Designing a minibinder for the N-terminal domain of a bacterial NifU protein

The site on this target, a bacterial NifU N-terminal domain protein of the NIF iron-sulfur cluster assembly system, posed a problem of mixed chemistry. Aromatic and aliphatic side chains lay among charged groups and loops with exposed backbone. A binder had to cover nonpolar surface while finding partners for the polar atoms it took out of water.

Target sequence: MFSEAVLDHFRNPRNAGELPGATATVEVSNPVCGDILKLAARIVDARIAEVRFLCRGCTTSIACASVLTERLTGRTPAEARSITAESLSEALGQLPGATFHGAQLAADAAHALLQRLDSNNR

Starting binder, 90 residues: GKPGIDIREMVEIAKRNPRFFLVEPPSKIEEAKEAVEKVKEKYPEQYREYESLRDELFEDARRKGYSEEEAERIYLRIAHHFYEIVELEQ

Folding the sequences together gives this model.
Amino acid sequence: MFSEAVLDHFRNPRNAGELPGATATVEVSNPVCGDILKLAARIVDARIAEVRFLCRGCTTSIACASVLTERLTGRTPAEARSITAESLSEALGQLPGATFHGAQLAADAAHALLQRLDSNNR
Amino acid sequence: GKPGIDIREMVEIAKRNPRFFLVEPPSKIEEAKEAVEKVKEKYPEQYREYESLRDELFEDARRKGYSEEEAERIYLRIAHHFYEIVELEQ
């Protein structure tokens, strides 16, 4: 049974949409299954002040991306490094193995975002 | 047990966030078509609802500027997401 958290985040994705004026925008994909996740963040005072996502993918990819945006908001990039596919899966009540790729995609997006922010430190 | 979501709710979700239902790879479109057949076989009442809501979905998509092809892809993905959810709810 999908957790209530998965269904909630699928029904009402948090922070869905574009982010005008983003400090960094990244896009990750799984070409085998066709899932695509675009993630954009605005940094204010060394913290992730706002995050938006757009995801074209399976139910769990959308839910994972939604949770990810909540976990990123308010954190410094350094604090955000603790986000892993496993931590996203746990927040959603432990994803079945067949759906874990959604957590991996979201974690990949977070990693790409943090790497882009490090590159922008100039 | 009974599904945690039904087709009517899935249509309403798709109407709120149609961009989440557009998937580009041809392999994913074929998976969605297979899911429609599984829904017809295993969830016939939900399949009837799915068919009855097609015109509503296409009208909504057209008003939002989606092409007929895009509306068809969104419609297929509705059944695909429904099947994914109900089959993973053991």

Every structure and binding outcome here came from computation, not experiment. At each step, a script made one or more swaps in the running best, and the variant was compared with it.

1. E84G/L88Y changed two residues in the binder's fourth helix. Glu84 had rested against target Cys58 and hydrogen-bonded to the backbone and side chain of Thr59, while Leu88 had touched target Phe2 and Thr99. The variant ranked worse. Tyr88 kept both partners and added target Met1, but Gly84 only grazed Phe2, and binder Pro25 and His81 lost their links to target Gly34 and Gly57. Losing the Thr59 bonds and placing glycine in a helix were plausible costs, although neither swap was tested alone.

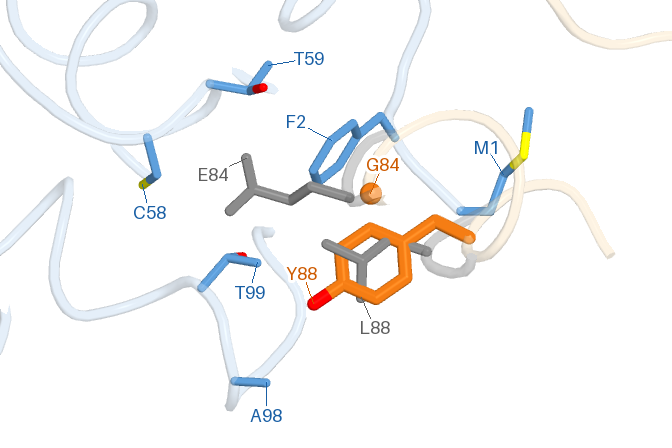
E84G/L88Y near target Met1, Phe2, Cys58, Thr59 and Thr99, with old side chains gray, new ones orange and target residues blue. Dashes in these pictures mark polar contacts in a single prediction; the text goes by what most predictions agree on, which may be fewer bonds.

2. K28Y replaced a lysine in the second helix that had hydrogen-bonded to the backbone of target Cys33. The swap was predicted to be harmful. Tyr28 bonded to target Asp35 instead, and binder His81 lost its bond to target Gly57. A flexible, positive side chain probably suited this patch of backbone and carboxylate better than a rigid ring.

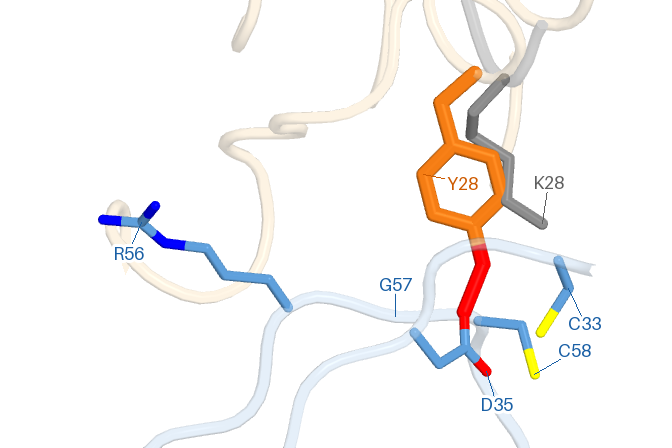
K28Y beside target Cys33, Asp35 and Arg56.

3. R77N shortened a fourth-helix residue that had formed a hydrogen bond with the backbone of target Gly57. This design underperformed in silico. Asn77 found no lasting partner on the target, presumably because its amide could not span the distance that arginine had.

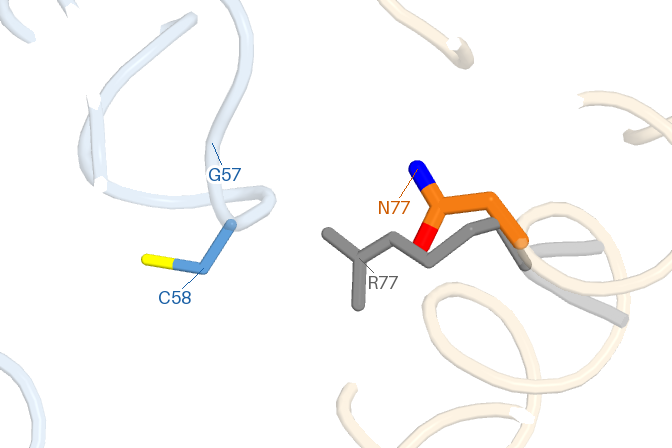
R77N with target Gly57 and Cys58.

4. H81N/E89R also altered the fourth helix. His81 had lain against target Phe10 and Cys58 and hydrogen-bonded to Gly57 and Thr59, while Glu89 had touched target Met1. The pair was far inferior by the score. The binder could no longer be placed reliably, so no new contacts could be read. Removing a ring that supplied both packing and hydrogen bonds was a likely cause, but the charge reversal at position 89 may have contributed.

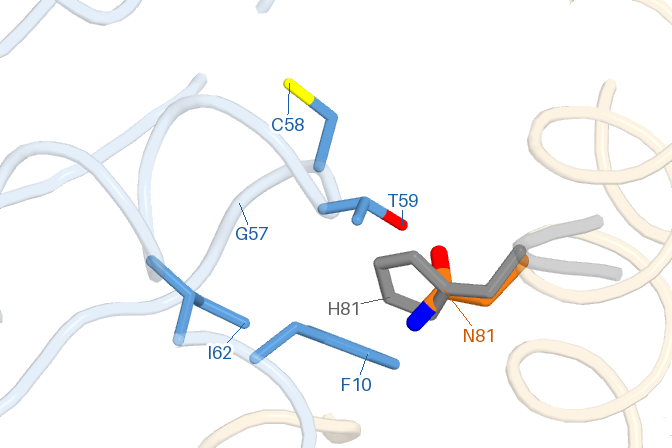
H81N among target Phe10, Gly57, Cys58, Thr59 and Ile62.

5. E24L exchanged a loop glutamate that had formed a salt bridge with target Arg56. The result ranked worse. Leu24 lay against target Ile36 and Arg56, and binder Pro25 slipped off target Gly34. The added nonpolar contact apparently did not repay the loss of the charge pair.

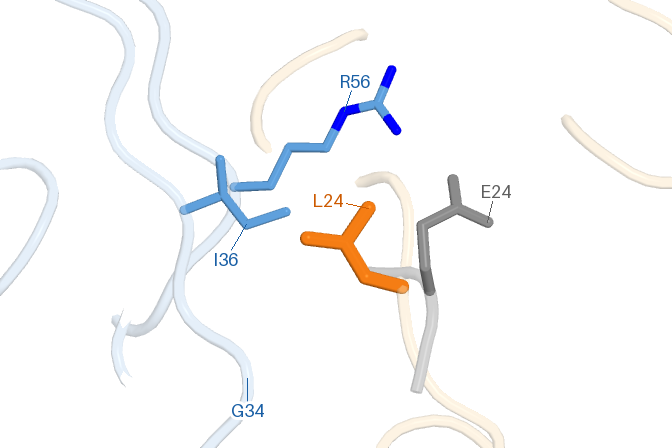
E24L near target Gly34, Ile36 and Arg56.

6. P25E/L88A replaced the loop proline that had rested on target Gly34 and the leucine that had touched target Phe2 and Thr99. The combination was predicted to be harmless but brought no gain, so the starting design remained the running best. Glu25 only brushed target Gly34, Ile36 and Arg56. Ala88 still touched target Phe2, now joined by binder Glu84, and made a main-chain hydrogen bond with target Met1. Two neutral swaps and two opposing ones would have looked alike here.

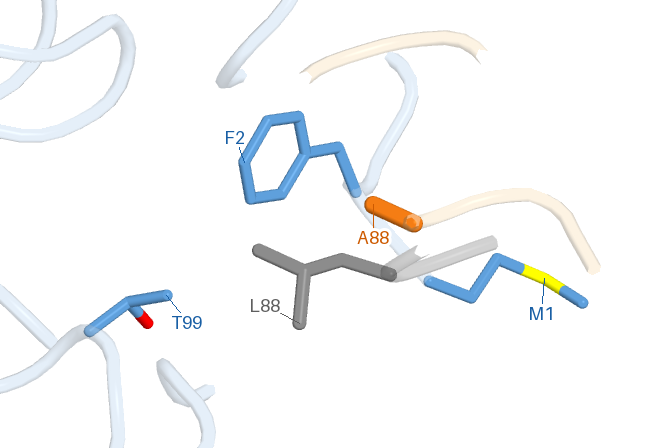
L88A with target Met1, Phe2 and Thr99.

7. F20L/E89N changed a loop phenylalanine that had sat among target Pro13, Ala16, Phe53, Leu54 and Ile62, along with the glutamate beside target Met1. The variant outperformed the start in silico and became the running best. Leu20 kept the same hydrophobic partners, and Asn89 touched target Phe2. Binder Asn17 and Arg19 gained packing against target Pro13 and Glu18, respectively. Leucine may have let the loop settle closer, though the credit could not be divided between the swaps. Binder His81 again lost its bond to target Gly57, which suggested that this bond was dispensable.

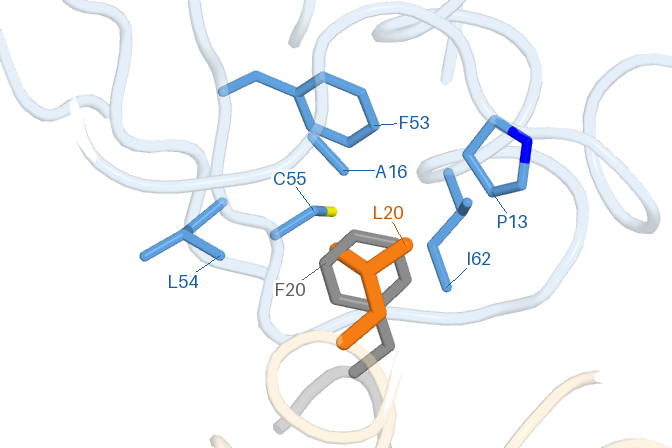
F20L among target Pro13, Ala16, Phe53, Leu54 and Ile62.

8. S27R, made with F20L/E89N in place, lengthened a second-helix serine that had no persistent contact with the target. The design ranked about the same, and the swap was not kept. Arg27 found no stable partner either and probably stayed in solvent.

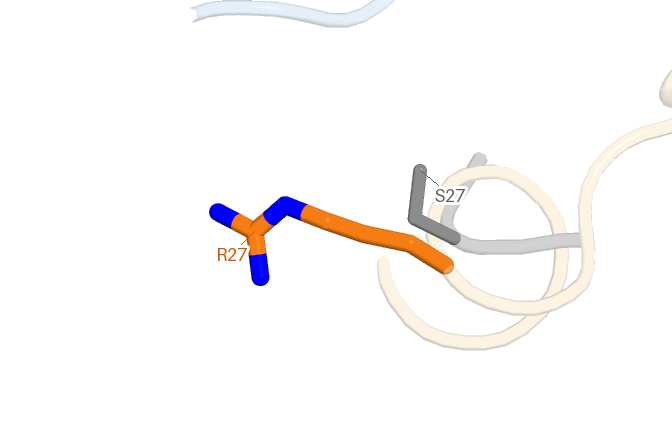
S27R, with no target residue near enough to be drawn.

9. V23P put proline at a loop position where valine had held no regular target contact. By the score, the variant was level with the running best, which stayed unchanged. Pro23 likewise stayed clear of the target, although binder Leu20 picked up target Cys55. The loop seemed to tolerate a stiffer backbone here without profiting from it.

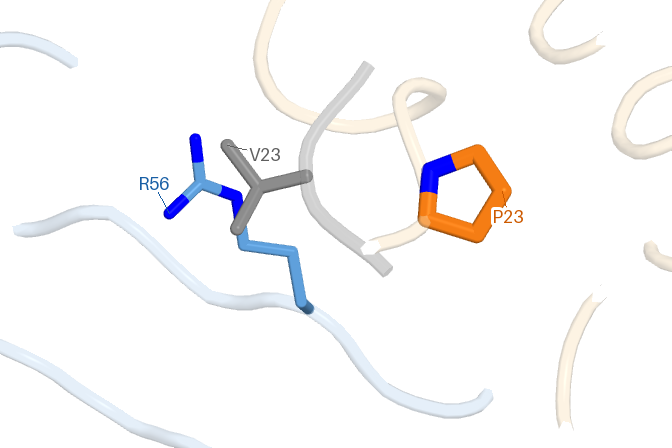
V23P near target Arg56.

10. I5F enlarged a residue in the binder's N-terminal loop that had only skimmed target Arg11. This swap was predicted to be harmful. Phe5 reached target Leu7, Phe10 and Arg11, but binder Ile85 lost its contact with Leu7. The ring may have competed for surface that the fourth helix already covered, so new contacts came at the expense of established packing.

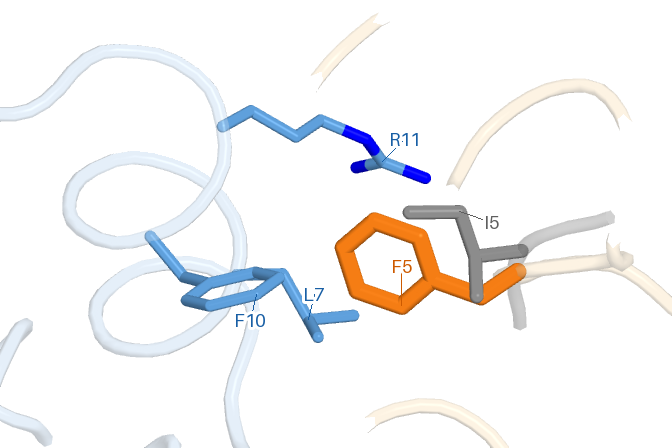
I5F with target Leu7, Phe10 and Arg11.

11. P25E, this time alone, replaced a proline that now made only glancing contact with target Gly34. The design was far superior by the score and became the running best. Glu25 lay against target Ile36 and Arg56 and formed a salt bridge with the arginine. Glutamate probably suited the spot because its methylene groups could cover nonpolar surface while its carboxylate met the positive charge. That bridge had not formed in step 6, so the benefit apparently depended on context, whether the presence of F20L/E89N or the retention of Leu88.

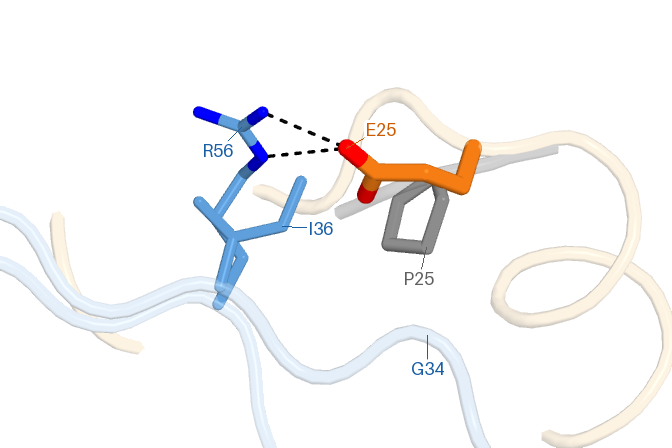
P25E beside target Gly34, Ile36 and Arg56.

12. I13V, made on the F20L/P25E/E89N design, trimmed a first-helix residue that had touched target Phe10 and Arg11. It underperformed in silico. Val13 held Arg11 but no longer reached Phe10, and binder Glu25 lost its packing against target Arg56. New contacts from binder His81 and Asn89 did not compensate. Isoleucine's extra carbon was probably needed to cover the aromatic ring.

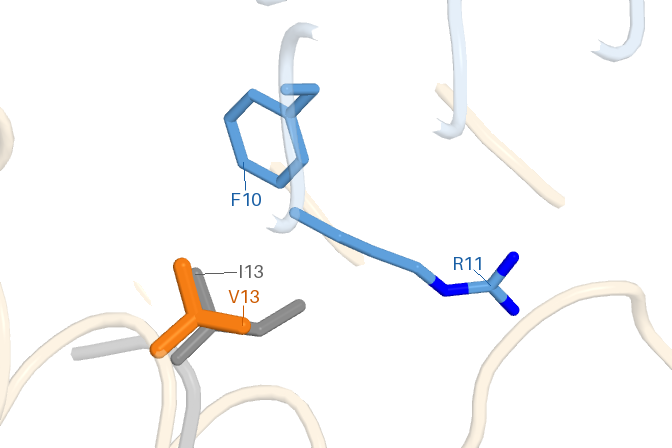
I13V with target Phe10 and Arg11.

13. G4P replaced a loop glycine whose backbone had hydrogen-bonded to target Arg11. The change was predicted to be harmless, with no advantage, and was not carried forward. Pro4 made the same bond, as might be expected if it ran through the carbonyl oxygen that both residues share.

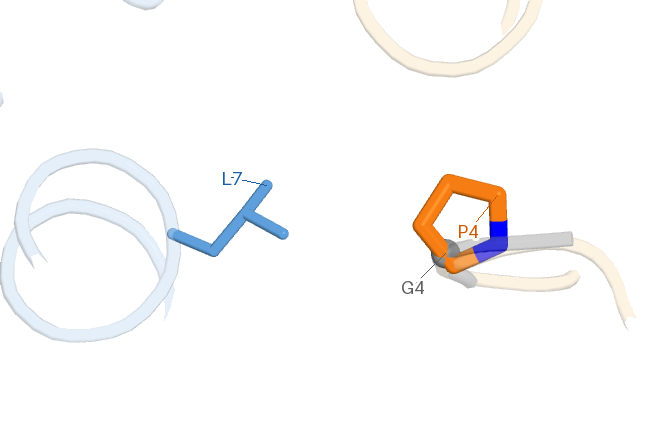
G4P near target Leu7.

14. R16P changed an arginine at the end of the first helix that had hydrogen-bonded to the backbone of target Arg11. The variant ranked far worse. Pro16 had no lasting target contact, binder Asn17 left target Pro13, and binder Glu25 lost its packing against target Arg56. Proline lacks both arginine's reach and a backbone NH, so it probably removed the bond and also distorted the entry into the following loop.

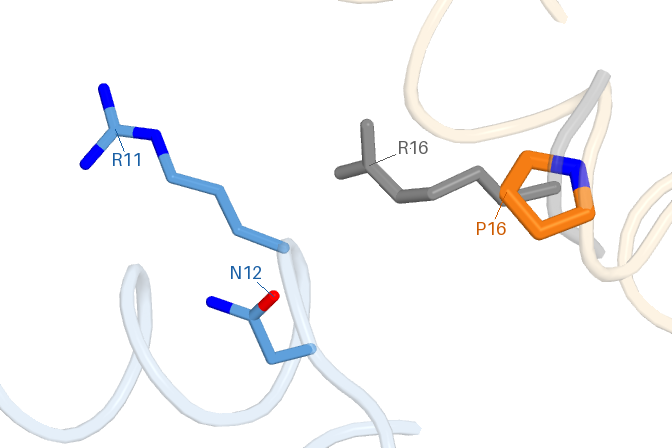
R16P beside target Arg11 and Asn12.

15. R19E/S27R reversed the charge of a loop arginine that had touched target Leu54 and formed a salt bridge with target Glu18, and it again replaced the unengaged Ser27. The pair was inferior by the score. Glu19 kept only Leu54, while Arg27 now reached target Cys33 and the backbone of Val32. Binder Glu24 regained a salt bridge with target Arg56 as Glu25 lost its packing there. Since S27R alone had been neutral, albeit in an earlier design, placing a negative charge beside Glu18 was the likelier cause.

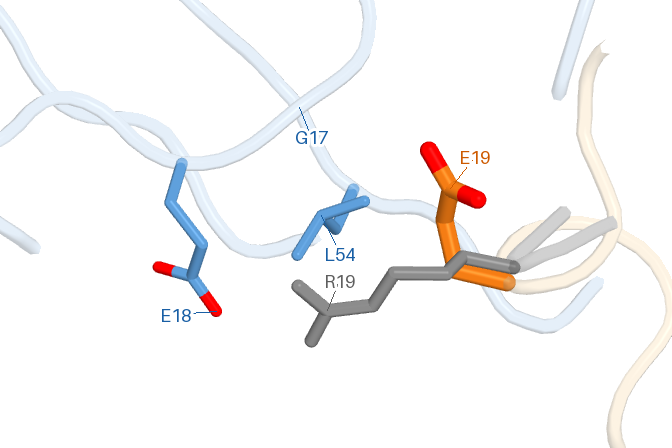
R19E with target Gly17, Glu18 and Leu54.

16. V23K/N89D introduced two charges. Val23 had lightly brushed target Arg56, while Asn89 had touched target Met1 and hydrogen-bonded to the backbone of Phe2. Together the swaps were predicted to be very harmful. Lys23 lay against Arg56 and bonded to it through its own backbone, binder Glu25 lost its salt bridge, and Asp89 only grazed its former partners. Lysine may have disturbed the nearby charge pair, and aspartate cannot donate a side-chain hydrogen bond as asparagine can, but the two effects were not separated.

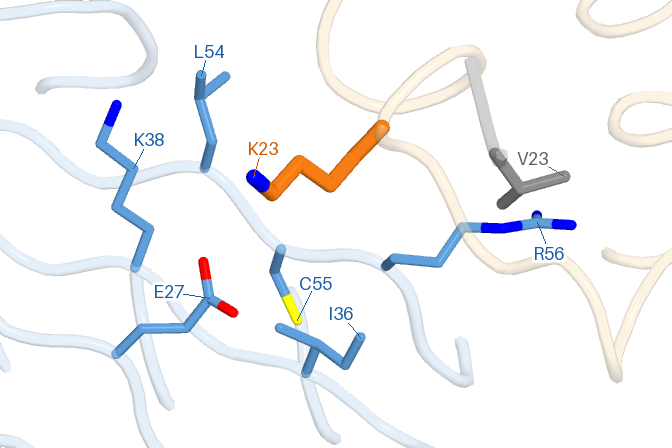
V23K near target Ile36, Leu54, Cys55 and Arg56, with the old binder laid onto the new pose.

The best design overall was that of step 11, carrying F20L/P25E/E89N. It ranked far better than the start, and its interface was predicted with confidence.

Final sequence: GKPGIDIREMVEIAKRNPRLFLVEEPSKIEEAKEAVEKVKEKYPEQYREYESLRDELFEDARRKGYSEEEAERIYLRIAHHFYEIVELNQ

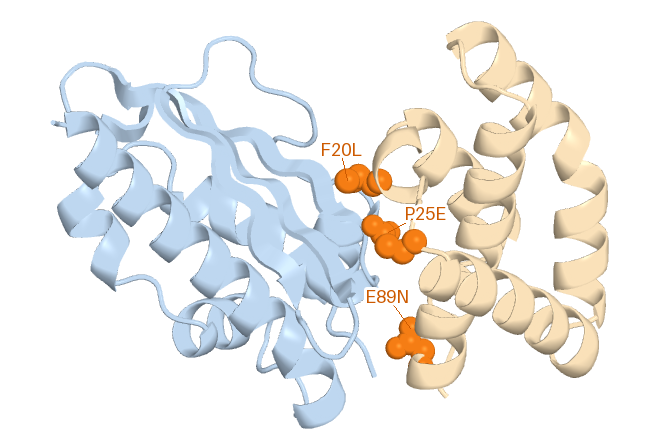
The whole final complex, with the target pale blue, the binder pale orange and side chains that differ from the start as orange spheres.

The predictions favored a binder that covered the target's nonpolar surface with closely fitted side chains. Binder Ile13 and Ile85 lay against target Phe10, supported by the untested Met10 and Phe21, and Leu20 filled the patch around target Phe53 and Leu54. Binder Leu88 and Asn89 met the target's N-terminus, although Leu20 and Asn89 were favored only as a pair. Around this packing, the models preferred complementary charges: glutamate at binder position 25 for target Arg56, arginine at 19 for target Glu18, and lysine at 28 near target Cys33 and Asp35. They also favored long hydrogen-bond donors at binder positions 16 and 77 to reach target backbone, and designs that kept His81 and Glu84 against target Cys58 and Thr59.

Proline was tolerated at binder positions 4 and 23, as was arginine alone at 27. The predictions argued against proline at 16, shorter side chains at 13 and 77, aromatic rings at 5 and 28, and leucine at 24 in the starting design. With less certainty, because those swaps came in pairs, they also disfavored like charges beside target Glu18 or Arg56.